The target is a rhodanese domain-containing protein from Pseudomonadota.

Target sequence: MMKCFLLVSLLAFSAGANAKPIVPVPEQIPGAQRVDAEAVIEVANKFKNLVIIDSRIPGDRKIGYIEHSISLPDAKTNCKSLAKIIPGKSAPALFYCNGVKCGRSVVATRIALQCGYTNVYWFRGGFEEWKSKEYPYLHE

Starting nanobody, numbered sequentially along the chain: EVKLVESGGGLVQPGGSLRLSCAASGSFSRFLKMGWYRQTPGKQRDLVADIAVLGRINYGDSVKGRFTISRDNTKNTVYLQMNSLKPEDTAVYYCYGLRKDDNPYWGQGTQVTVSS

Here is the predicted structure of the unmutated complex.
């Protein structure tokens, strides 16, 4: 009795990620202006009333933070908390977190746009880009 | 290595104006702040004005409303416009830059003399 062997197609390997899914950080946020570190400096010098918002957890500021940035984590960001620190819907506001893998500033930026802020900047490269380019920072 | 070079000092009559410049030999965007101190004979250096990388400005009380600090990132230069000059503004003016928390840089100084 002859044995028939079926050819088994190799399935594509899957690299199992047993951690929680990482939500991709977008390249752009519609309604916000994406900026790099050099543009952060330009915007801050153009608008003396620029509000810079650090969307990271408060402990990150012990390692370093951009001067004059206000700690407002994404988890505490809403229309009420934004209204306490941004003086009007047309006032310039800039959001950052740690870097290109950090979704906290994405969440905060989208909430600000939903609240009706119209002059919104998003520093996608975040504190990691700032530090890697050797721009000055403070720490707590 | 970054060096700070002042220019624009000189002799001026009371009520006159001068403009000081401080050019950095490299990118000054890496200074946390830049500005001027001044020193009169027999006294310590006093803050005149400084400007942070992100544009926040501080003035000494005696110069508010008369002096204006500004920066030009394309020229790596910080300016001090001094208006309504008084004899008590006579001093050596030092360009100052602060890198890393407590790492100050100083220029060589430029003399400003306000005399009738």
């Amino acid at each position: 009795m002859m044995k028939c062997f079926l050819l088994v197609s190799l399935l594509a390997f899957s690299a199992g990620a047993n951690a929680k899914p990482i939500v991709p950080v977008p390249e752009q946020i519609p309604g916000a202006q994406r900026v790099d570190a050099e543009a952060v400096i330009e915007v801050a010098n153009k608008f003396k009333n620029l509000v810079i918002i650090d969307s990271r957890i408060p402990g990150d500021r012990k390692i370093g933070y951009i001067e004059h940035s206000i700690s407002l984590p994404d988890a505490k960001t809403n229309c009420k908390s934004l209204a306490k620190i941004i003086p009007g819907k047309s006032a310039p506001a800039l959001f950052y977190c740690n870097g290109v893998k950090c979704g906290r500033s994405v969440v905060a930026t989208r909430i600000a746009l939903q609240c009706g802020y119209t002059n919104v900047y998003w520093f996608r490269g975040g504190f990691e880009e700032w530090k890697s380019k050797e721009y000055p920072y403070l720490h707590e | 290595e970054v060096k700070l070079v002042e220019s624009g000092g000189g002799l001026v009559q009371p009520g006159g104006s001068l403009r000081l410049s401080c050019a950095a030999s490299g990118s000054f965007s890496r200074f946390l702040k830049m500005g001027w101190y001044r020193q009169t004979p027999g006294k310590q250096r006093d803050l005149v004005a400084d400007i942070a990388v992100l544009g926040r400005i501080n003035y000494g009380d005696s110069v508010k409303g008369r002096f204006t600090i500004s920066r030009d990132n394309t020229k790596n230069t910080v300016y001090l416009q001094m208006n309504s000059l008084k004899p008590e503004d006579t001093a050596v003016y030092y360009c100052y830059g602060l890198r890393k928390d407590d790492n100050p840089y100083w220029g060589q100084g430029t003399q400003v003399t306000v005399s009738s």

All structures and binding outcomes described here come from computed models of the complex, and none was measured.

The first variant combined S29R and R30K in the binder's CDR1 with K100R in CDR3, and its predicted binding was stronger than that of the starting design. S29 had rested against the target's Y135. R29 kept that contact, reached I41 and formed a salt bridge with E42. K30 added a salt bridge to E134, which R30 had only lain against. K100 had made no lasting contact, whereas R100 packed against and hydrogen-bonded to the target's Y137. Any of these could have helped, and all three swaps entered the current lead.

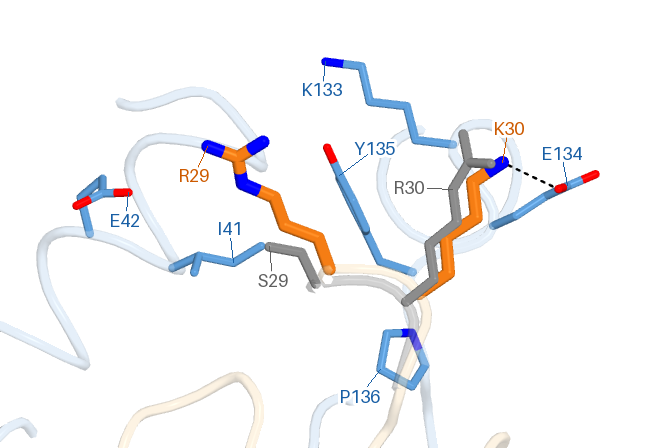
S29R and R30K near the target's I41, E42, E134 and Y135, with old side chains in gray, new ones in orange and target residues in blue. Here and below, any dashes link polar atoms that lie close in one sampled model; a bond that most other predictions lack is treated as absent in the text.

L54P, in CDR2, made predicted binding much weaker. L54 had lain against the target's I41, A44 and E67, and with proline there the binder could not be placed reliably. Proline has less nonpolar reach than leucine and restricts the backbone, so either lost packing or a distorted loop may have been responsible. The current lead kept L54.

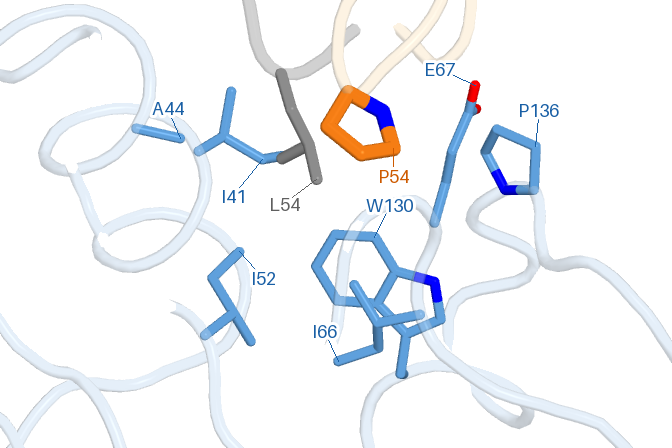
L54P with the target's I41, A44, I52 and E67.

With A52S, also in CDR2, the design ranked higher. Alanine had only grazed the target's E67, while serine donated a hydrogen bond to it. Adding a hydroxyl beside a carboxylate probably turned mere proximity into a useful polar interaction, at little cost in space. S52 was carried forward.

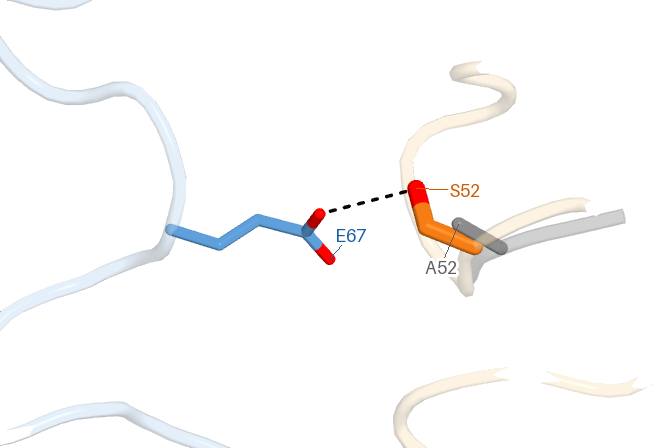
A52S beside the target's E67.

A variant carrying R29E, L32M and L54R was expected to be a much weaker binder. It gave no dependable model of the complex, so only the old contacts can guide an explanation. R29E put a negative charge where arginine had paired with the target's E42, L54R brought a charge to the nonpolar I41 and A44, and L32M changed the side chain lying on P136 and L138. The charge changes are plausible causes, but were not tested separately. None of the swaps was kept.

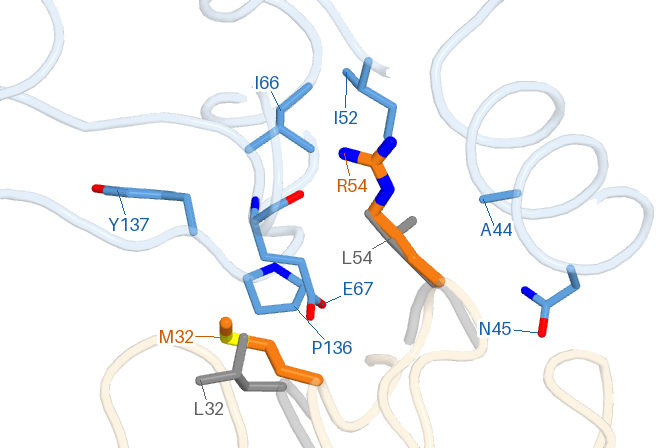
L54R and L32M laid onto the earlier design's pose, near the target's A44, I52, E67 and P136.

Predicted affinity was higher when V53L in CDR2 was paired with N103T in CDR3. V53 had packed against the target's I41 and P136 and made a backbone hydrogen bond to N45. Leucine preserved these and extended to W130 and Y135, apparently filling the hydrophobic site more completely. Position 103 had no persistent contact before or after, which makes L53 the likelier contributor without proving it. The variant became the current lead.

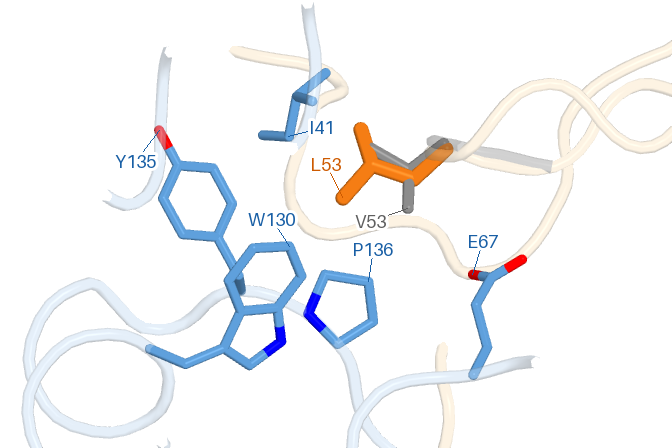
V53L among the target's I41, W130, Y135 and P136.

D102N, in CDR3, left predicted binding about the same. Neither side chain engaged the target consistently. Elsewhere, the binder's S52 and L54 traded contacts with E67 for contacts with H68, and R100 gained packing against P136, to no net effect. The current lead retained D102.

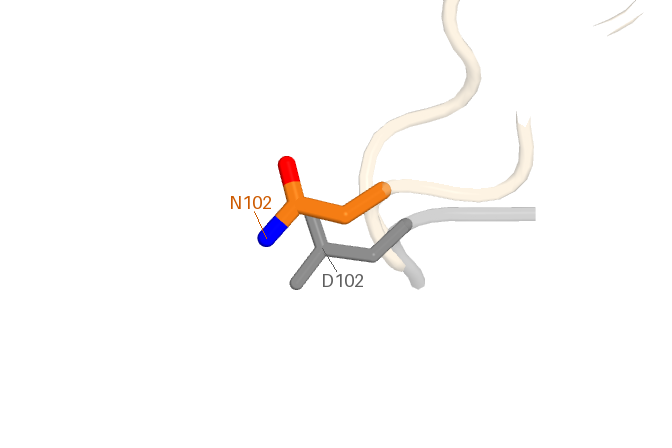
D102N, with no target residue close enough to be drawn.

The single swap L53F ranked lower. Phenylalanine touched the same target residues as leucine, namely I41, W130, Y135 and P136, but the backbone hydrogen bond to N45 disappeared. The rigid ring may have displaced the loop, and a new backbone hydrogen bond from the binder's L54 to E67 evidently did not compensate. L53 stayed.

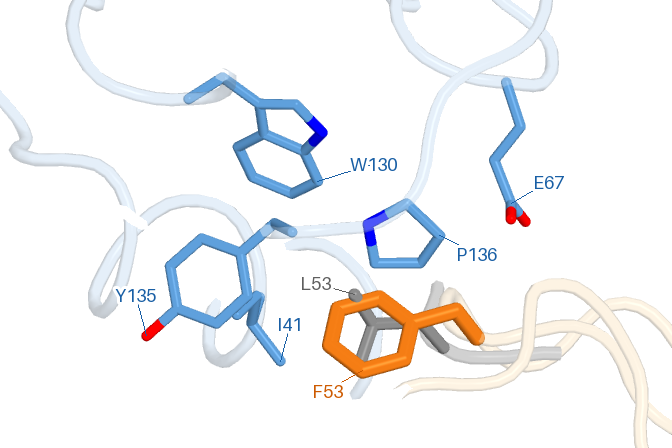
L53F with the target's I41, W130, Y135 and P136.

Predicted affinity was also lower with S52Q. Glutamine hydrogen-bonded to the target's H68 in place of E67, and the binder's framework residue R71 gained a hydrogen bond to N45. These contacts do not readily explain the decline, since serine had switched to H68 in the D102N variant without penalty. Perhaps the bond was too modest a return for immobilizing a longer side chain. The swap was dropped.

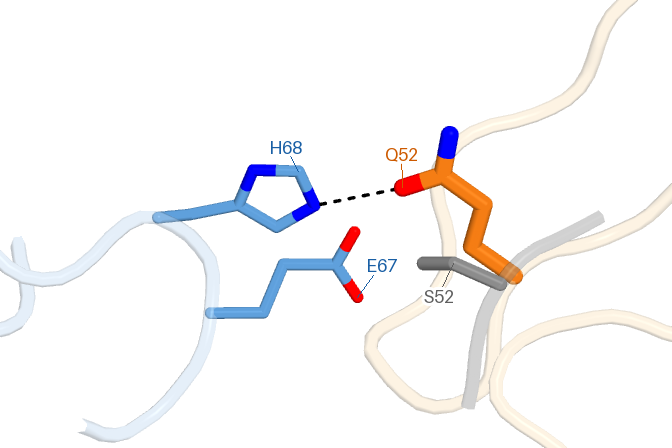
S52Q next to the target's E67 and H68.

Together, R29V, L53Y and L54M gave much weaker predicted binding. V29 lost the contact that arginine had made with the target's Y135. Y53 no longer touched W130 and, like phenylalanine before it, lacked the backbone hydrogen bond to N45. M54 lay against E67 and W130, having left I41 and A44. Although K30 gained a contact with P136, all three altered positions had given something up, and their shares of the loss cannot be separated. The current lead was unchanged.

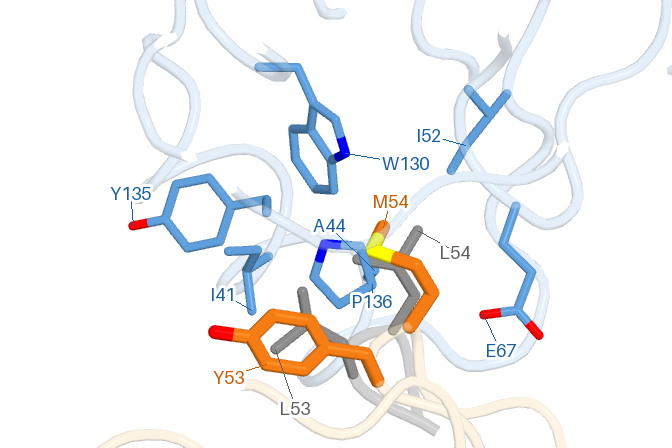
L54M and L53Y near the target's I41, A44, E67, W130 and P136.

The CDR1 swap F28I was expected to yield a stronger binder. Neither residue held a lasting contact with the target, but the neighboring R29 gained packing against I41, while the binder's S52 and L54 shifted from E67 to H68. The effect was presumably indirect, perhaps through the shape of CDR1, and the contacts do not settle its cause. I28 joined the current lead.

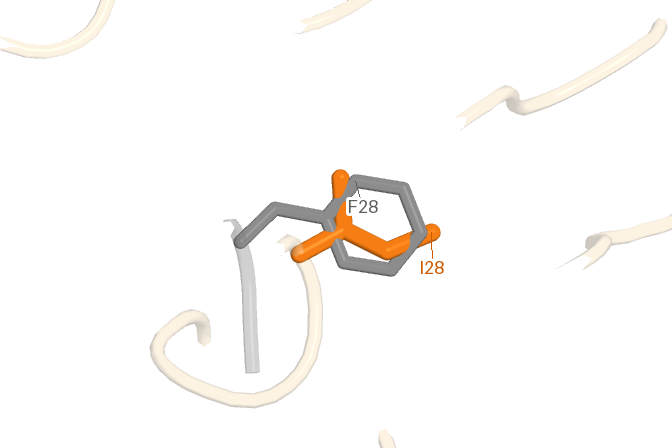
F28I, with no target residue near enough to appear.

Combining I51P and L54D in CDR2 made predicted affinity much lower. I51 had only brushed the target's N45 and K48, while L54 had packed against I41, A44 and H68. No trustworthy pose emerged for the variant. Burying a carboxylate against nonpolar residues is costly, and proline could have disrupted the backbone leading into the loop, so either swap might have sufficed. Both were discarded.

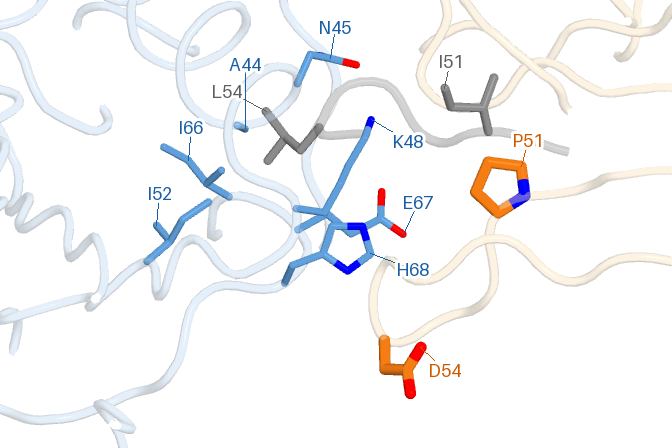
L54D and I51P laid onto the earlier design's pose, with the target's A44, N45, K48 and H68.

A variant with L32K in CDR1 and S52T in CDR2 ranked about level with the current lead. K32 still lay on the target's P136 but lost L138, and T52 only skimmed E67 and H68, without serine's hydrogen bond. New contacts may have offset these losses: the binder's R29 reached E38, K30 reached Y135, and R56 hydrogen-bonded to H68 in place of the target's L50 backbone. Neither swap was adopted.

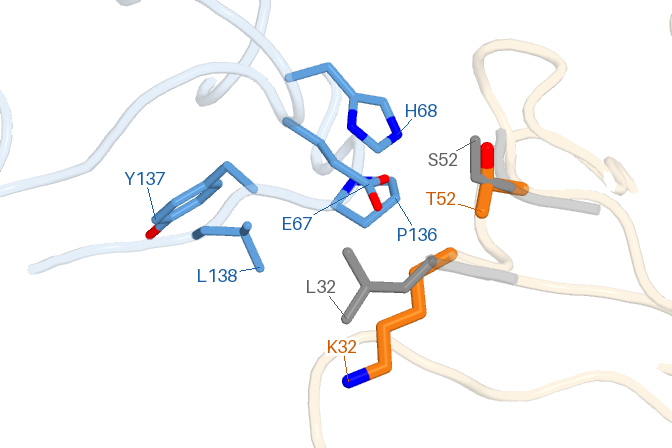
L32K and S52T with the target's E67, H68, P136 and L138.

Predicted binding was far weaker with S52N, L53M and R100F. N52 hydrogen-bonded to both E67 and H68 of the target, but M53 lost W130 while keeping the backbone bond to N45. F100 retained only P136, giving up arginine's packing against Y137 and its hydrogen bonds to that residue, including the backbone. A phenyl ring cannot donate such bonds. These losses, along with lost packing at the binder's R29, L54 and R71, probably outweighed any gain at position 52. The current lead stood.

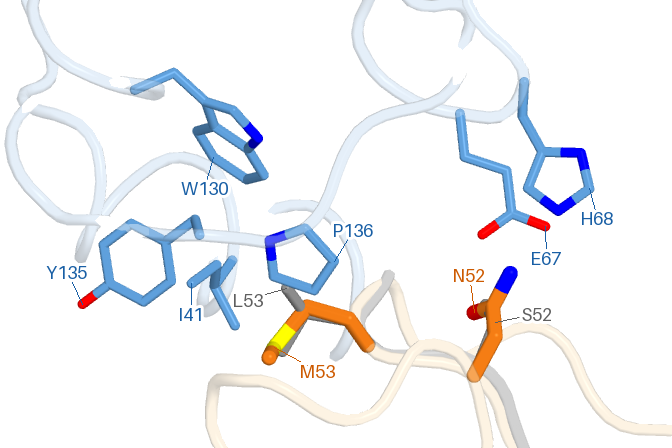
L53M and S52N near the target's I41, E67, H68, W130 and P136.

The combination of R29N, L32S and R100K ranked lower. N29 still touched the target's I41 and Y135, but S32 lost L138, K100 lost all contact with Y137, and the binder's K30 gained Y135 while losing its salt bridge to E134. As in the starting design, lysine at position 100 did not engage Y137, which suggests that arginine's broad guanidinium group offered more than charge alone. These swaps were not carried forward.

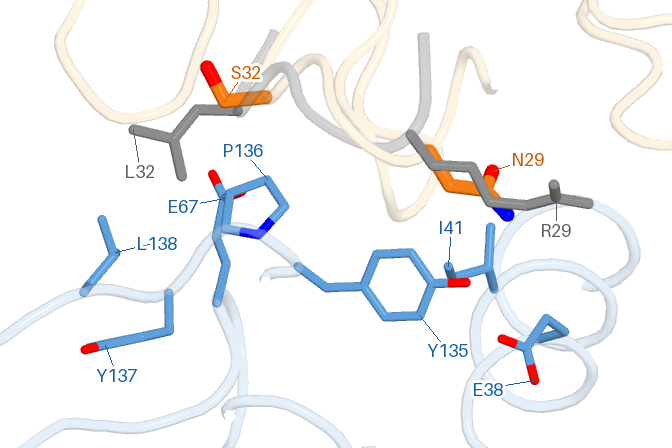
R29N and L32S with the target's E38, I41, Y135, P136 and L138.

When S52R was paired with D102N, predicted affinity was higher. In place of serine's hydrogen bond to the target's H68, arginine packed against E67 and formed a salt bridge with it. The binder's R29 gained E38 and K30 gained Y135, while L32 lost L138, L54 lost H68 and R56 lost its bond to the L50 backbone. N102 remained away from the target and had made no difference alone in an earlier lead, so the new charge pair was the likely source of the gain. Both swaps passed into the current lead.

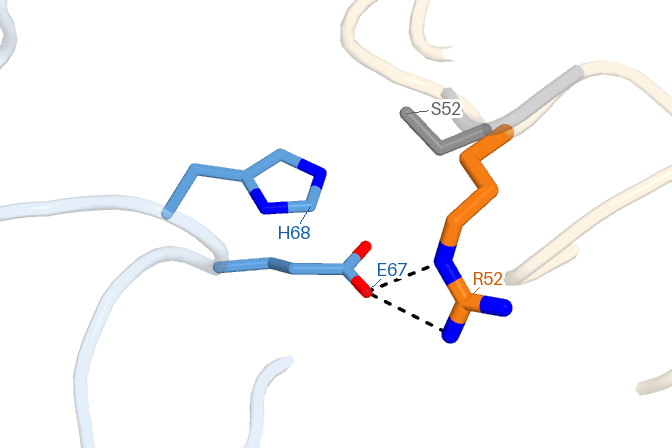
S52R beside the target's E67 and H68.

L32A produced no appreciable change in predicted binding. Leucine was by then touching only the target's P136, and alanine did so too. The rest of the leucine side chain apparently contributed little in this setting. The current lead kept L32.

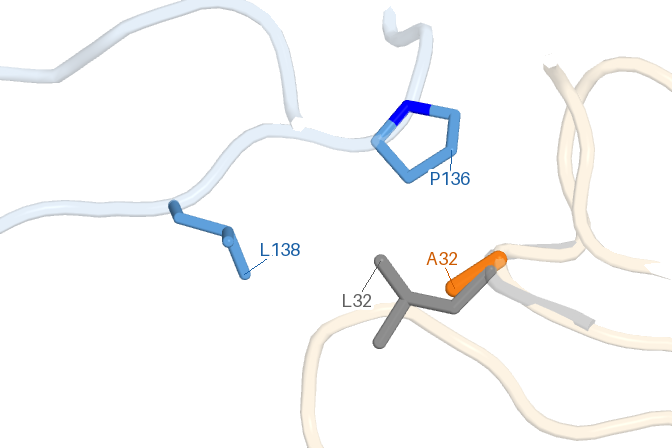
L32A near the target's P136 and L138.

With R29K, the design was expected to be a weaker binder. Arginine had spanned the target's E38, I41 and Y135, whereas lysine touched only Y135. The binder's K30 also lost Y135 and its framework residue N73 lost a hydrogen bond to E42, although L32 regained L138. Since the charge was conserved, arginine's reach and flat end group probably accounted for the difference. R29 was retained.

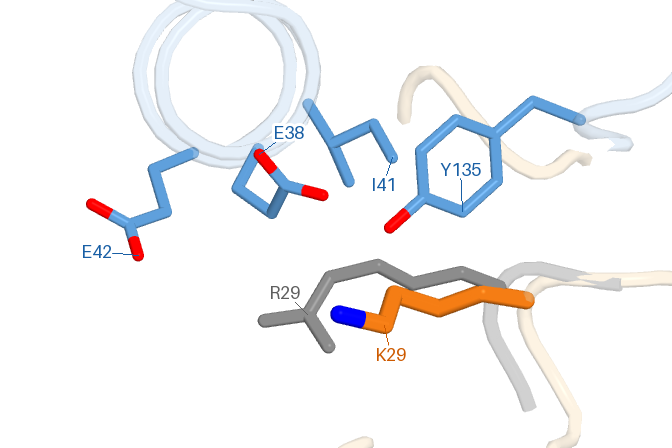
R29K with the target's E38, I41, E42 and Y135.

A variant bearing R29Q and L54Y ranked far lower. Q29 kept the target's I41 and Y135 but lost E38. Y54 left I41 and lay against A44, I52, E67 and H68. The binder's K30, R71 and R100 gained hydrogen bonds, but the K30 salt bridge to E134, the packing of R52 on E67 and the N73 bond to E42 were lost. The bulky ring may have unsettled the interface, though R29Q could share the responsibility. Neither swap was kept.

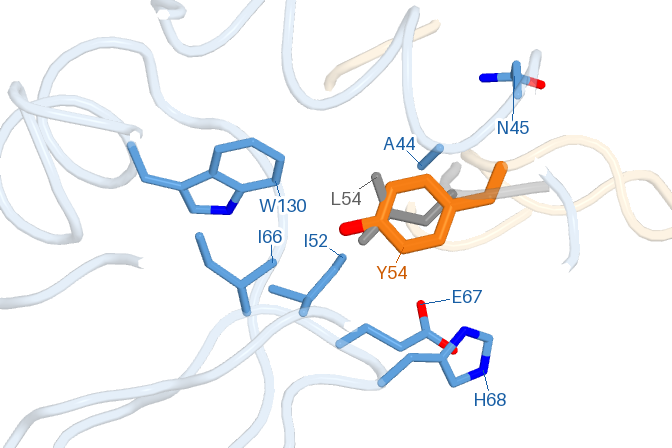
L54Y among the target's A44, I52, E67 and H68.

The best design overall was therefore the lead established by S52R and D102N. It carried F28I, S29R, R30K, A52R, V53L, K100R, D102N and N103T, ranked far higher than the starting design, and had a confidently predicted interface.

Final sequence: EVKLVESGGGLVQPGGSLRLSCAASGSIRKFLKMGWYRQTPGKQRDLVADIRLLGRINYGDSVKGRFTISRDNTKNTVYLQMNSLKPEDTAVYYCYGLRRDNTPYWGQGTQVTVSS

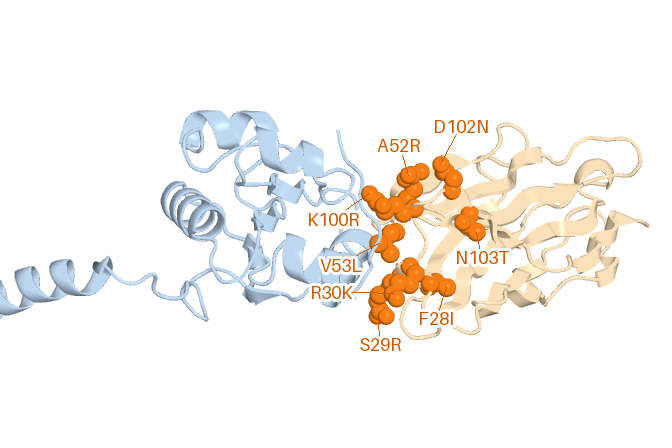
The whole final complex, with the target in pale blue, the binder in pale orange and side chains that differ from the start as orange spheres.

For this target, the predictions favor a binder that covers a hydrophobic patch with aliphatic side chains and meets the surrounding glutamates with basic ones. In CDR2, L53 fitted against the target's I41, W130 and P136 while its backbone bonded to N45, and L54 covered I41 and A44. Around that center, the models favor arginine at binder position 52 to pair with E67, lysine at 30 to pair with E134, arginine at 29 to span E38, I41 and Y135, and arginine at 100 to engage P136 and Y137. The binder's R56 against H68 and N73 bonded to E42 completed the interface, though neither was varied. Position 32 tolerated a side chain as small as alanine, and isoleucine at 28 was favored without touching the target.

The predictions argue against aromatic rings at binder position 53, glutamine at 52, and treating lysine as equivalent to arginine at 29 or 100. Position 54 appears best left as leucine: every variant that replaced it ranked far lower, although only proline was tested alone.